User: How does an antibody grip a surface where water-loving carboxylates lie among leucines and tyrosines? That is the problem posed by this DUF2513 domain-containing protein from Pseudomonas.

Target: MKRCLHFSAALLIYLEDTLDPLGADSYDLLNYFSDQLNAEEENEQALLQDRLSYHLAILEGAALIRGQTQEGDESLYYTLTWAGHDYLDAHRSDAPRSYAGLL

Starting antibody Fv: VH: EVQLVESGGGVVQPGGSLRLSCVASGFKVGRININWVRQAPGKGLEWVAFVSYDDDQKYYAESVRGRFTISRDDSKNTVFLQMDSLRPEDTAIYYCAKEVLQLKPRGPVYFLNHWGQGTLVTVSS VL: QSALTQPASVSGSPGQSITISCTGTSSDIGLSRSISWYRQHPGEAPKAIIFDVNRRLSGISNRFSGSKFGNTASLTISGLQAEDEADYYCAAYRPKEPWLFGGGTKVTVL

Backbone model:
Amino acid sequence: MKRCLHFSAALLIYLEDTLDPLGADSYDLLNYFSDQLNAEEENEQALLQDRLSYHLAILEGAALIRGQTQEGDESLYYTLTWAGHDYLDAHRSDAPRSYAGLL
Amino acid sequence: EVQLVESGGGVVQPGGSLRLSCVASGFKVGRININWVRQAPGKGLEWVAFVSYDDDQKYYAESVRGRFTISRDDSKNTVFLQMDSLRPEDTAIYYCAKEVLQLKPRGPVYFLNHWGQGTLVTVSS
Amino acid sequence: QSALTQPASVSGSPGQSITISCTGTSSDIGLSRSISWYRQHPGEAPKAIIFDVNRRLSGISNRFSGSKFGNTASLTISGLQAEDEADYYCAAYRPKEPWLFGGGTKVTVL
């Protein structure tokens, strides 16, 4: 799977906009992007899950985001790191104007 | 501390109704999928109903479809199971369970992380 | 609703290793990562012990391990202890009827 800069920017913007100090979990991300990409069918949901999983892994590997659990809760919550904020501030123009075709 | 507390169980006659509640603390139900799972006396676990985090998707076991209705009230951090047209085979301890999803590169991982202590429903004449 | 196949009971002596099998279809087990195991002590609610086939939840002893081969998932308890006496359930996740459980296995410590 190839890195998509538009999808990465959209994901980082979503995390920046998240008000919960714990960040966004997998269901928050799936809900948001399912709605934005109109991913209604099972095959579209599977593609979205693969795309999210890939970008979460590479963005975390680049230290732009951090996934954490809490004691007694195995949910993964993602937040932007300082580097993630810096990257987004420098690359905000990569954000898609339309989510069409990002699946 | 993550906690789920079920209530609303009791004894009813066949054809009767009960409404179960699952109250969450230490997390918000509006962020997760919630499942109801039941266990008849001396029997195994049987999945009953599911409501998605955004309330868009609700699924039911074939044995309860048309009789049970799952709902959520995120302002009260509560999930409900309305049980109508109850039958003796619905007699069980009913658990609510917090679903976790981890998005991993080789596919999504789902499991039921926390379970309430359950509430007993007895359907008998 | 079909169930995953587990043995009804398994027993062992303290210090032994035991294995509980969980057999299903290729779609439910063979091709799935969302295989999890739950322990239920008498009179208590189920507790998750293993997820993602072989990953232990926080606080679960490394005596518990999970594996999968073909359409069979397995839970192995090494160094069997009295507190391991419980009922054990496997579960598989599906898109529209999300949770399919095994019939359960009673573990007895002799």

Advisor: It has to bury nonpolar surface while finding partners for polar groups that lose their water. All structures and binding outcomes here are computed, not measured. Antibody residues are marked HC (heavy chain) or LC (light chain), and unmarked residues are the target's. Numbering is sequential along each chain.

User: HC Arg106, in CDR-H3, has no steady target contact. Does HC Arg106Gly strengthen or weaken the complex?

Advisor: It strengthens the predicted complex and becomes the running best, on which the next step builds. Glycine makes no steady contact either, but HC Tyr53 gains hydrogen bonds to Asn31 and the Tyr27 backbone. The benefit may be indirect, through a more flexible loop.

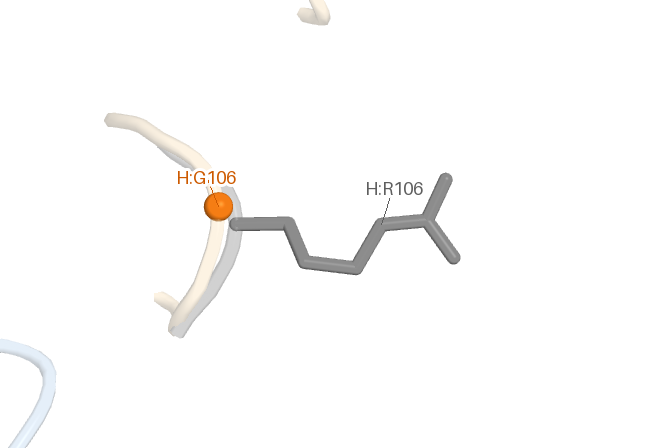
HC Arg106Gly, with the old side chain gray and the new orange; target residues, blue in close-ups, are too distant to appear. In every panel, a dashed line is a polar contact in that particular model; the text follows the consensus of the predictions, so the two can differ.

User: HC Tyr110 only grazes Tyr27 and Gln49. Should I worry that HC Tyr110Phe might wreck binding?

Advisor: Yes, binding is predicted to worsen greatly. Phenylalanine grazes the same residues, while HC Tyr53 loses its bond to Tyr27. The hydroxyl seems to matter, though these contacts hardly explain so large a loss.

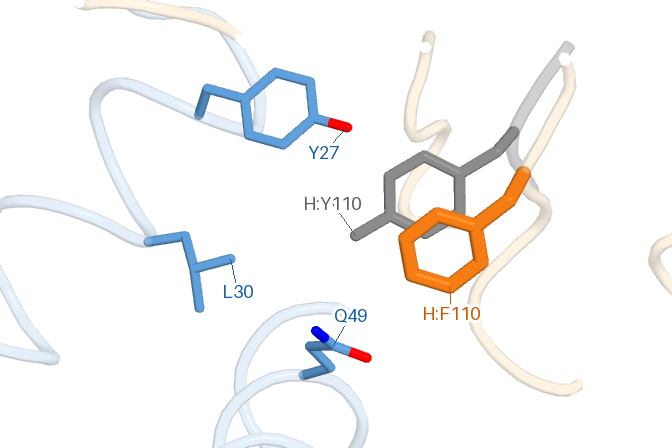
HC Tyr110Phe beside target Tyr27, Leu30 and Gln49.

User: HC Asp54 brushes Asn31, HC Lys98 bonds to Asp73 and Ser75, and HC Val100 and HC Asn113 contact Glu74. Would HC Asp54Leu, HC Lys98Gln, HC Val100His and HC Asn113Lys together strengthen the grip?

Advisor: No, the predicted grip is far weaker, and the pose shifts. The new lysine pairs with Asp73 and Glu74 and the histidine meets Ser75, but the leucine and glutamine find no steady partners. The new salt bridges apparently cannot repay the disruption, though no single mutation can be blamed.

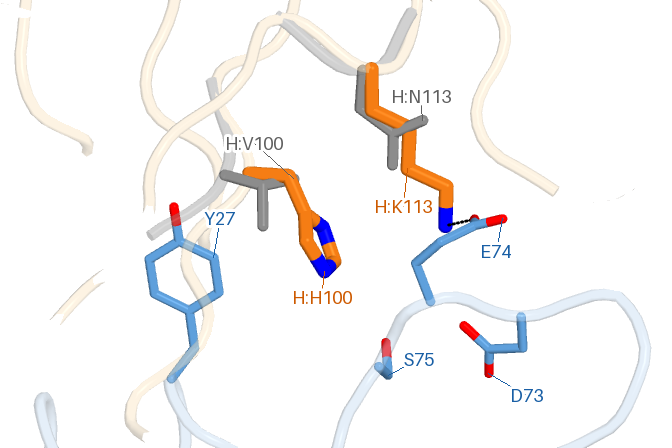
HC Asn113Lys and HC Val100His near target Tyr27, Asp73, Glu74 and Ser75, with the old binder laid onto the new pose.

User: HC Gln102 hydrogen-bonds to the Glu74 backbone and rests against Leu76. Does HC Gln102Tyr help or hurt?

Advisor: It hurts predicted binding. Tyrosine keeps both contacts and adds packing against Glu74 and Ser75, but HC Tyr53 and HC Asn113 lose hydrogen bonds. Fitting the ring may unsettle other parts of the interface.

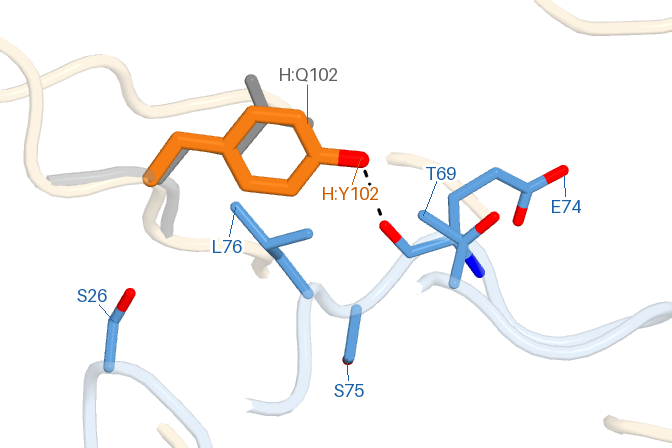
HC Gln102Tyr beside target Glu74, Ser75 and Leu76.

User: HC Asn33 and HC Glu99 contact Tyr27, which HC Tyr110 grazes. HC Leu103 nestles among Ser26, Gln49, Leu52, Ser53 and Leu56. Is combining HC Asn33Gly, HC Glu99Pro, HC Leu103Asp and HC Tyr110Phe cause for worry?

Advisor: Yes, predicted binding is far worse, and no reliable pose emerges. Burying aspartate beside leucines is probably costly, but the set also includes the mutation at HC position 110 that hurts on its own.

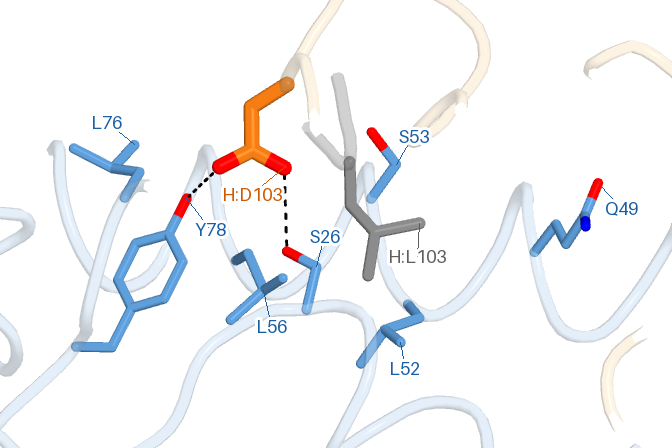
HC Leu103Asp among target Ser26, Gln49, Leu52, Ser53 and Leu56.

User: HC Pro108 lies against Gln49 on a target helix. Would HC Pro108Phe tighten the grip?

Advisor: No, the modelled grip weakens. Phenylalanine still meets Gln49, but HC Leu103 loses that contact and HC Lys98 loses its bond to Ser75. The ring may be too bulky for CDR-H3 to sit as before.

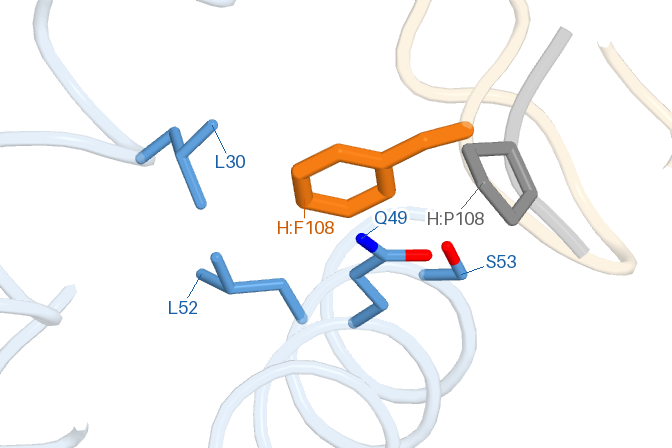
HC Pro108Phe near target Leu30, Gln49, Leu52 and Ser53.

User: LC Pro95, in CDR-L3, just reaches Glu42. Does LC Pro95Phe strengthen or weaken the complex?

Advisor: It is predicted to strengthen it, and joins HC Arg106Gly in the running best. The ring lies against Glu41, Glu42 and Gln45. These polar side chains have nonpolar methylene stems, which probably give it a packing surface.

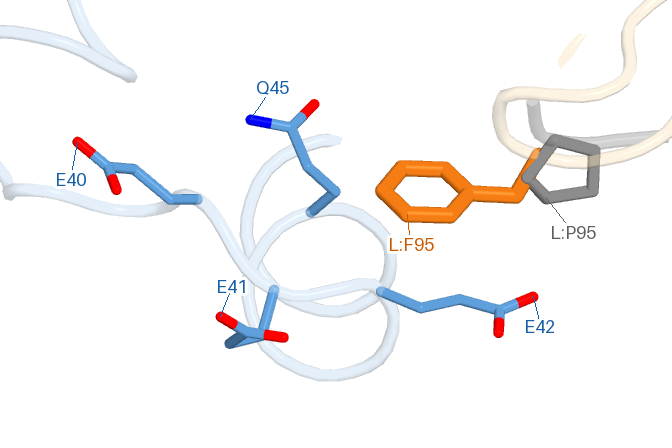
LC Pro95Phe beside target Glu40, Glu41, Glu42 and Gln45.

User: HC Tyr53 touches Tyr27 and now bonds to Asp28 and Asn31. HC Leu103 sits by Leu52 and Leu56, HC Lys104 skims Ser53, and HC Pro108 meets Gln49. Might HC Tyr53Arg, HC Leu103Phe, HC Lys104Leu and HC Pro108Ala together wreck binding?

Advisor: No, they are expected to enhance it, and all four enter the running best. Arginine forms salt bridges with Asp25 and Asp28, phenylalanine occupies the same pocket, leucine still only skims Ser53, and alanine's backbone bonds to Ser53. Charge pairing and fuller packing are plausible reasons, but this step isolates neither.

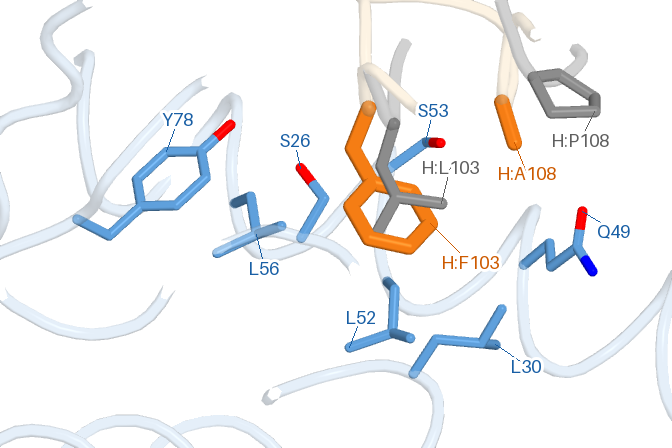
HC Leu103Phe and HC Pro108Ala among target Ser26, Gln49, Leu52, Ser53 and Leu56.

User: Alongside those new contacts, HC Glu99 bonds to Tyr27, and HC Leu101 touches Ser26, Tyr27 and Leu30. Would HC Arg53Phe, HC Glu99Ile, HC Leu101Thr and HC Phe103Leu improve the hold?

Advisor: No, the predicted hold weakens, and the pose moves. Phenylalanine meets Asp28 and isoleucine meets Tyr27 through packing alone. Threonine gains backbone bonds to Ser75 and Leu76 but misses Leu30, and leucine covers less of the pocket. Lost salt bridges, including those of HC Arg31, may contribute.

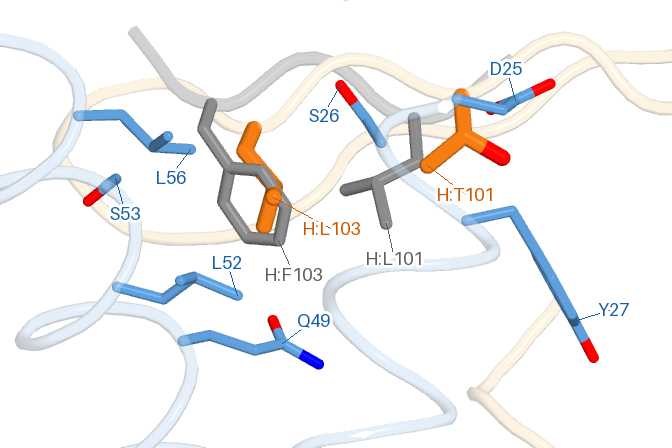
HC Phe103Leu and HC Leu101Thr near target Ser26, Tyr27, Leu52 and Leu56.

User: LC Phe95 covers Glu41, Glu42 and Gln45. Does LC Phe95Gly make the complex stronger or weaker?

Advisor: Weaker, by prediction. Glycine has no steady contact and other contacts are unchanged, which suggests that the ring's own packing matters.

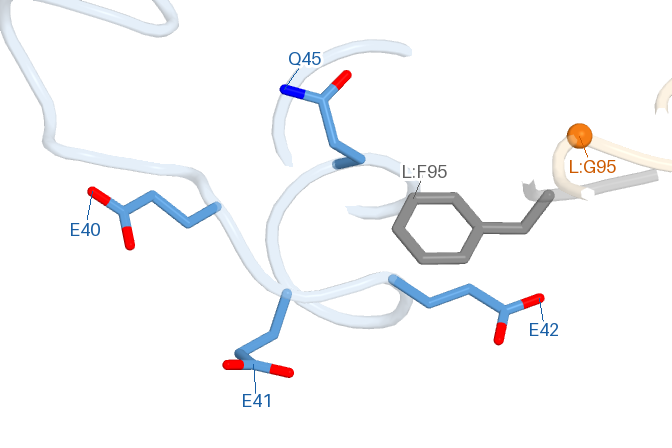
LC Phe95Gly beside target Glu40, Glu41, Glu42 and Gln45.

User: HC Asn33, in CDR-H1, leans on Tyr27. Should HC Asn33Trp worry me?

Advisor: Yes, binding is predicted to worsen. Tryptophan also leans on Tyr27, and HC Arg31 gains contacts, but HC Arg53 loses packing and HC Asp54 loses its bond to Asn31. The large indole may crowd neighboring CDR-H2.

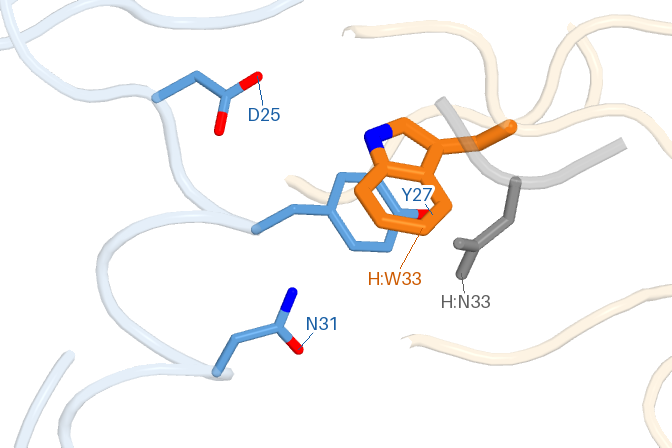
HC Asn33Trp near target Asp25, Tyr27 and Asn31.

User: HC Leu101 fits against Ser26, Tyr27 and Leu30, with its backbone bonded to Ser26. Would HC Leu101Ile strengthen the grip?

Advisor: No, the computed grip is far weaker. Isoleucine keeps Ser26 and Tyr27 but loses Leu30, and the bond from HC Glu99 to Tyr27 disappears. Branching closer to the backbone probably spoils the fit, even though size and hydrophobicity hardly change.

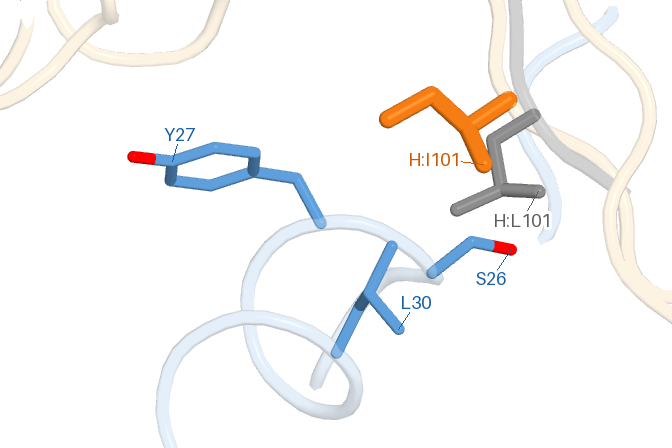
HC Leu101Ile beside target Ser26, Tyr27 and Leu30.

User: LC Phe95 still rests on Glu41, Glu42 and Gln45. Does the reversion LC Phe95Pro help or hurt?

Advisor: It weakens predicted binding. Proline reaches only Glu42, so the ring's broader coverage seems to remain useful alongside the newer HC mutations.

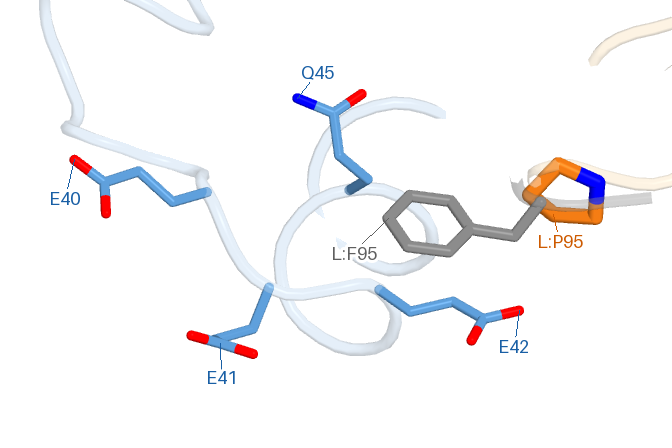
LC Phe95Pro beside target Glu40, Glu41, Glu42 and Gln45.

User: LC Ser58, in CDR-L2, makes only glancing contact with Glu74. Could LC Ser58His damage binding?

Advisor: No, predicted binding is about the same, so the running best stays. Histidine touches Glu74 just as lightly, suggesting that this position contributes little.

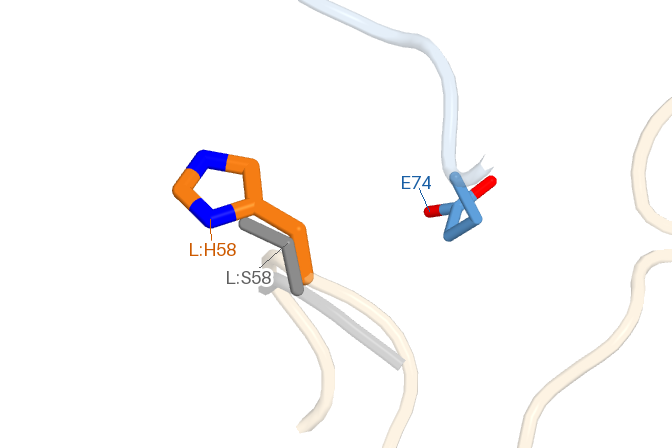
LC Ser58His near target Glu74.

User: HC Asn113 hydrogen-bonds to Asp73 and Glu74. Would HC Asn113Pro firm up the grip?

Advisor: No, modelled binding stays roughly where it is, and the mutation is not kept. Proline gives up those bonds and rests against Glu74, while HC Val2 gains contacts with Gly72 and Asp73. Gains and losses may cancel.

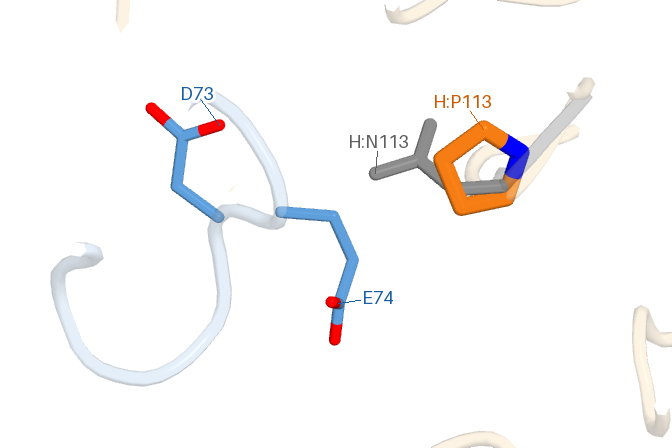
HC Asn113Pro beside target Asp73 and Glu74.

User: Which design is best overall?

Advisor: The one carrying HC Tyr53Arg, HC Leu103Phe, HC Lys104Leu, HC Arg106Gly, HC Pro108Ala and LC Pro95Phe. It is predicted to bind far better than the start, with a confidently modelled interface.

Its sequence: VH: EVQLVESGGGVVQPGGSLRLSCVASGFKVGRININWVRQAPGKGLEWVAFVSRDDDQKYYAESVRGRFTISRDDSKNTVFLQMDSLRPEDTAIYYCAKEVLQFLPGGAVYFLNHWGQGTLVTVSS VL: QSALTQPASVSGSPGQSITISCTGTSSDIGLSRSISWYRQHPGEAPKAIIFDVNRRLSGISNRFSGSKFGNTASLTISGLQAEDEADYYCAAYRFKEPWLFGGGTKVTVL

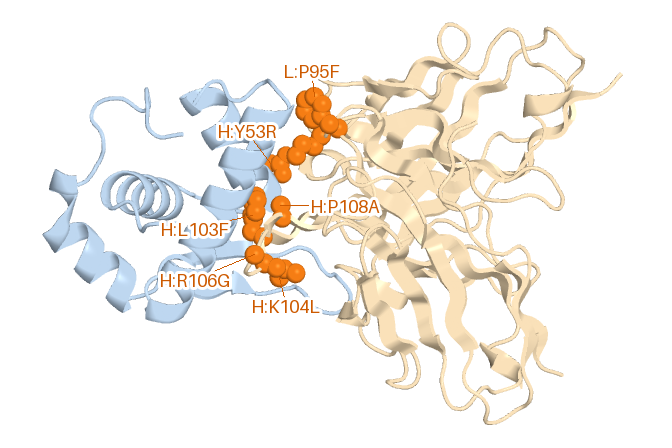
The whole final complex, with the target pale blue, the binder pale orange and side chains that differ from the start as orange spheres.

User: What does this target want from a binder?

Advisor: The predictions favor a closely fitted nonpolar center, with HC Leu101 reaching Leu30 and a large hydrophobic residue at HC position 103 facing Leu52 and Leu56. Around it, HC Arg31 and HC Arg53 pair with Asp25 and Asp28, and HC Lys98 with Asp73. Hydrogen bonds link HC Glu99 to Tyr27, HC Gln102 to the Glu74 backbone, and HC Tyr110 to Gln49. Several of these roles rest on modelled contacts or grouped mutations only.

Single mutations support leucine at HC position 101, tyrosine at HC position 110, glycine at HC position 106, and phenylalanine at LC position 95 against Glu41, Glu42 and Gln45. The predictions disfavor bulky rings at HC positions 33, 102 and 108, branching near the backbone at HC position 101, and removing the HC Tyr110 hydroxyl. More tentatively, they argue against giving up the existing salt bridges or placing a charge in the leucine-lined pocket.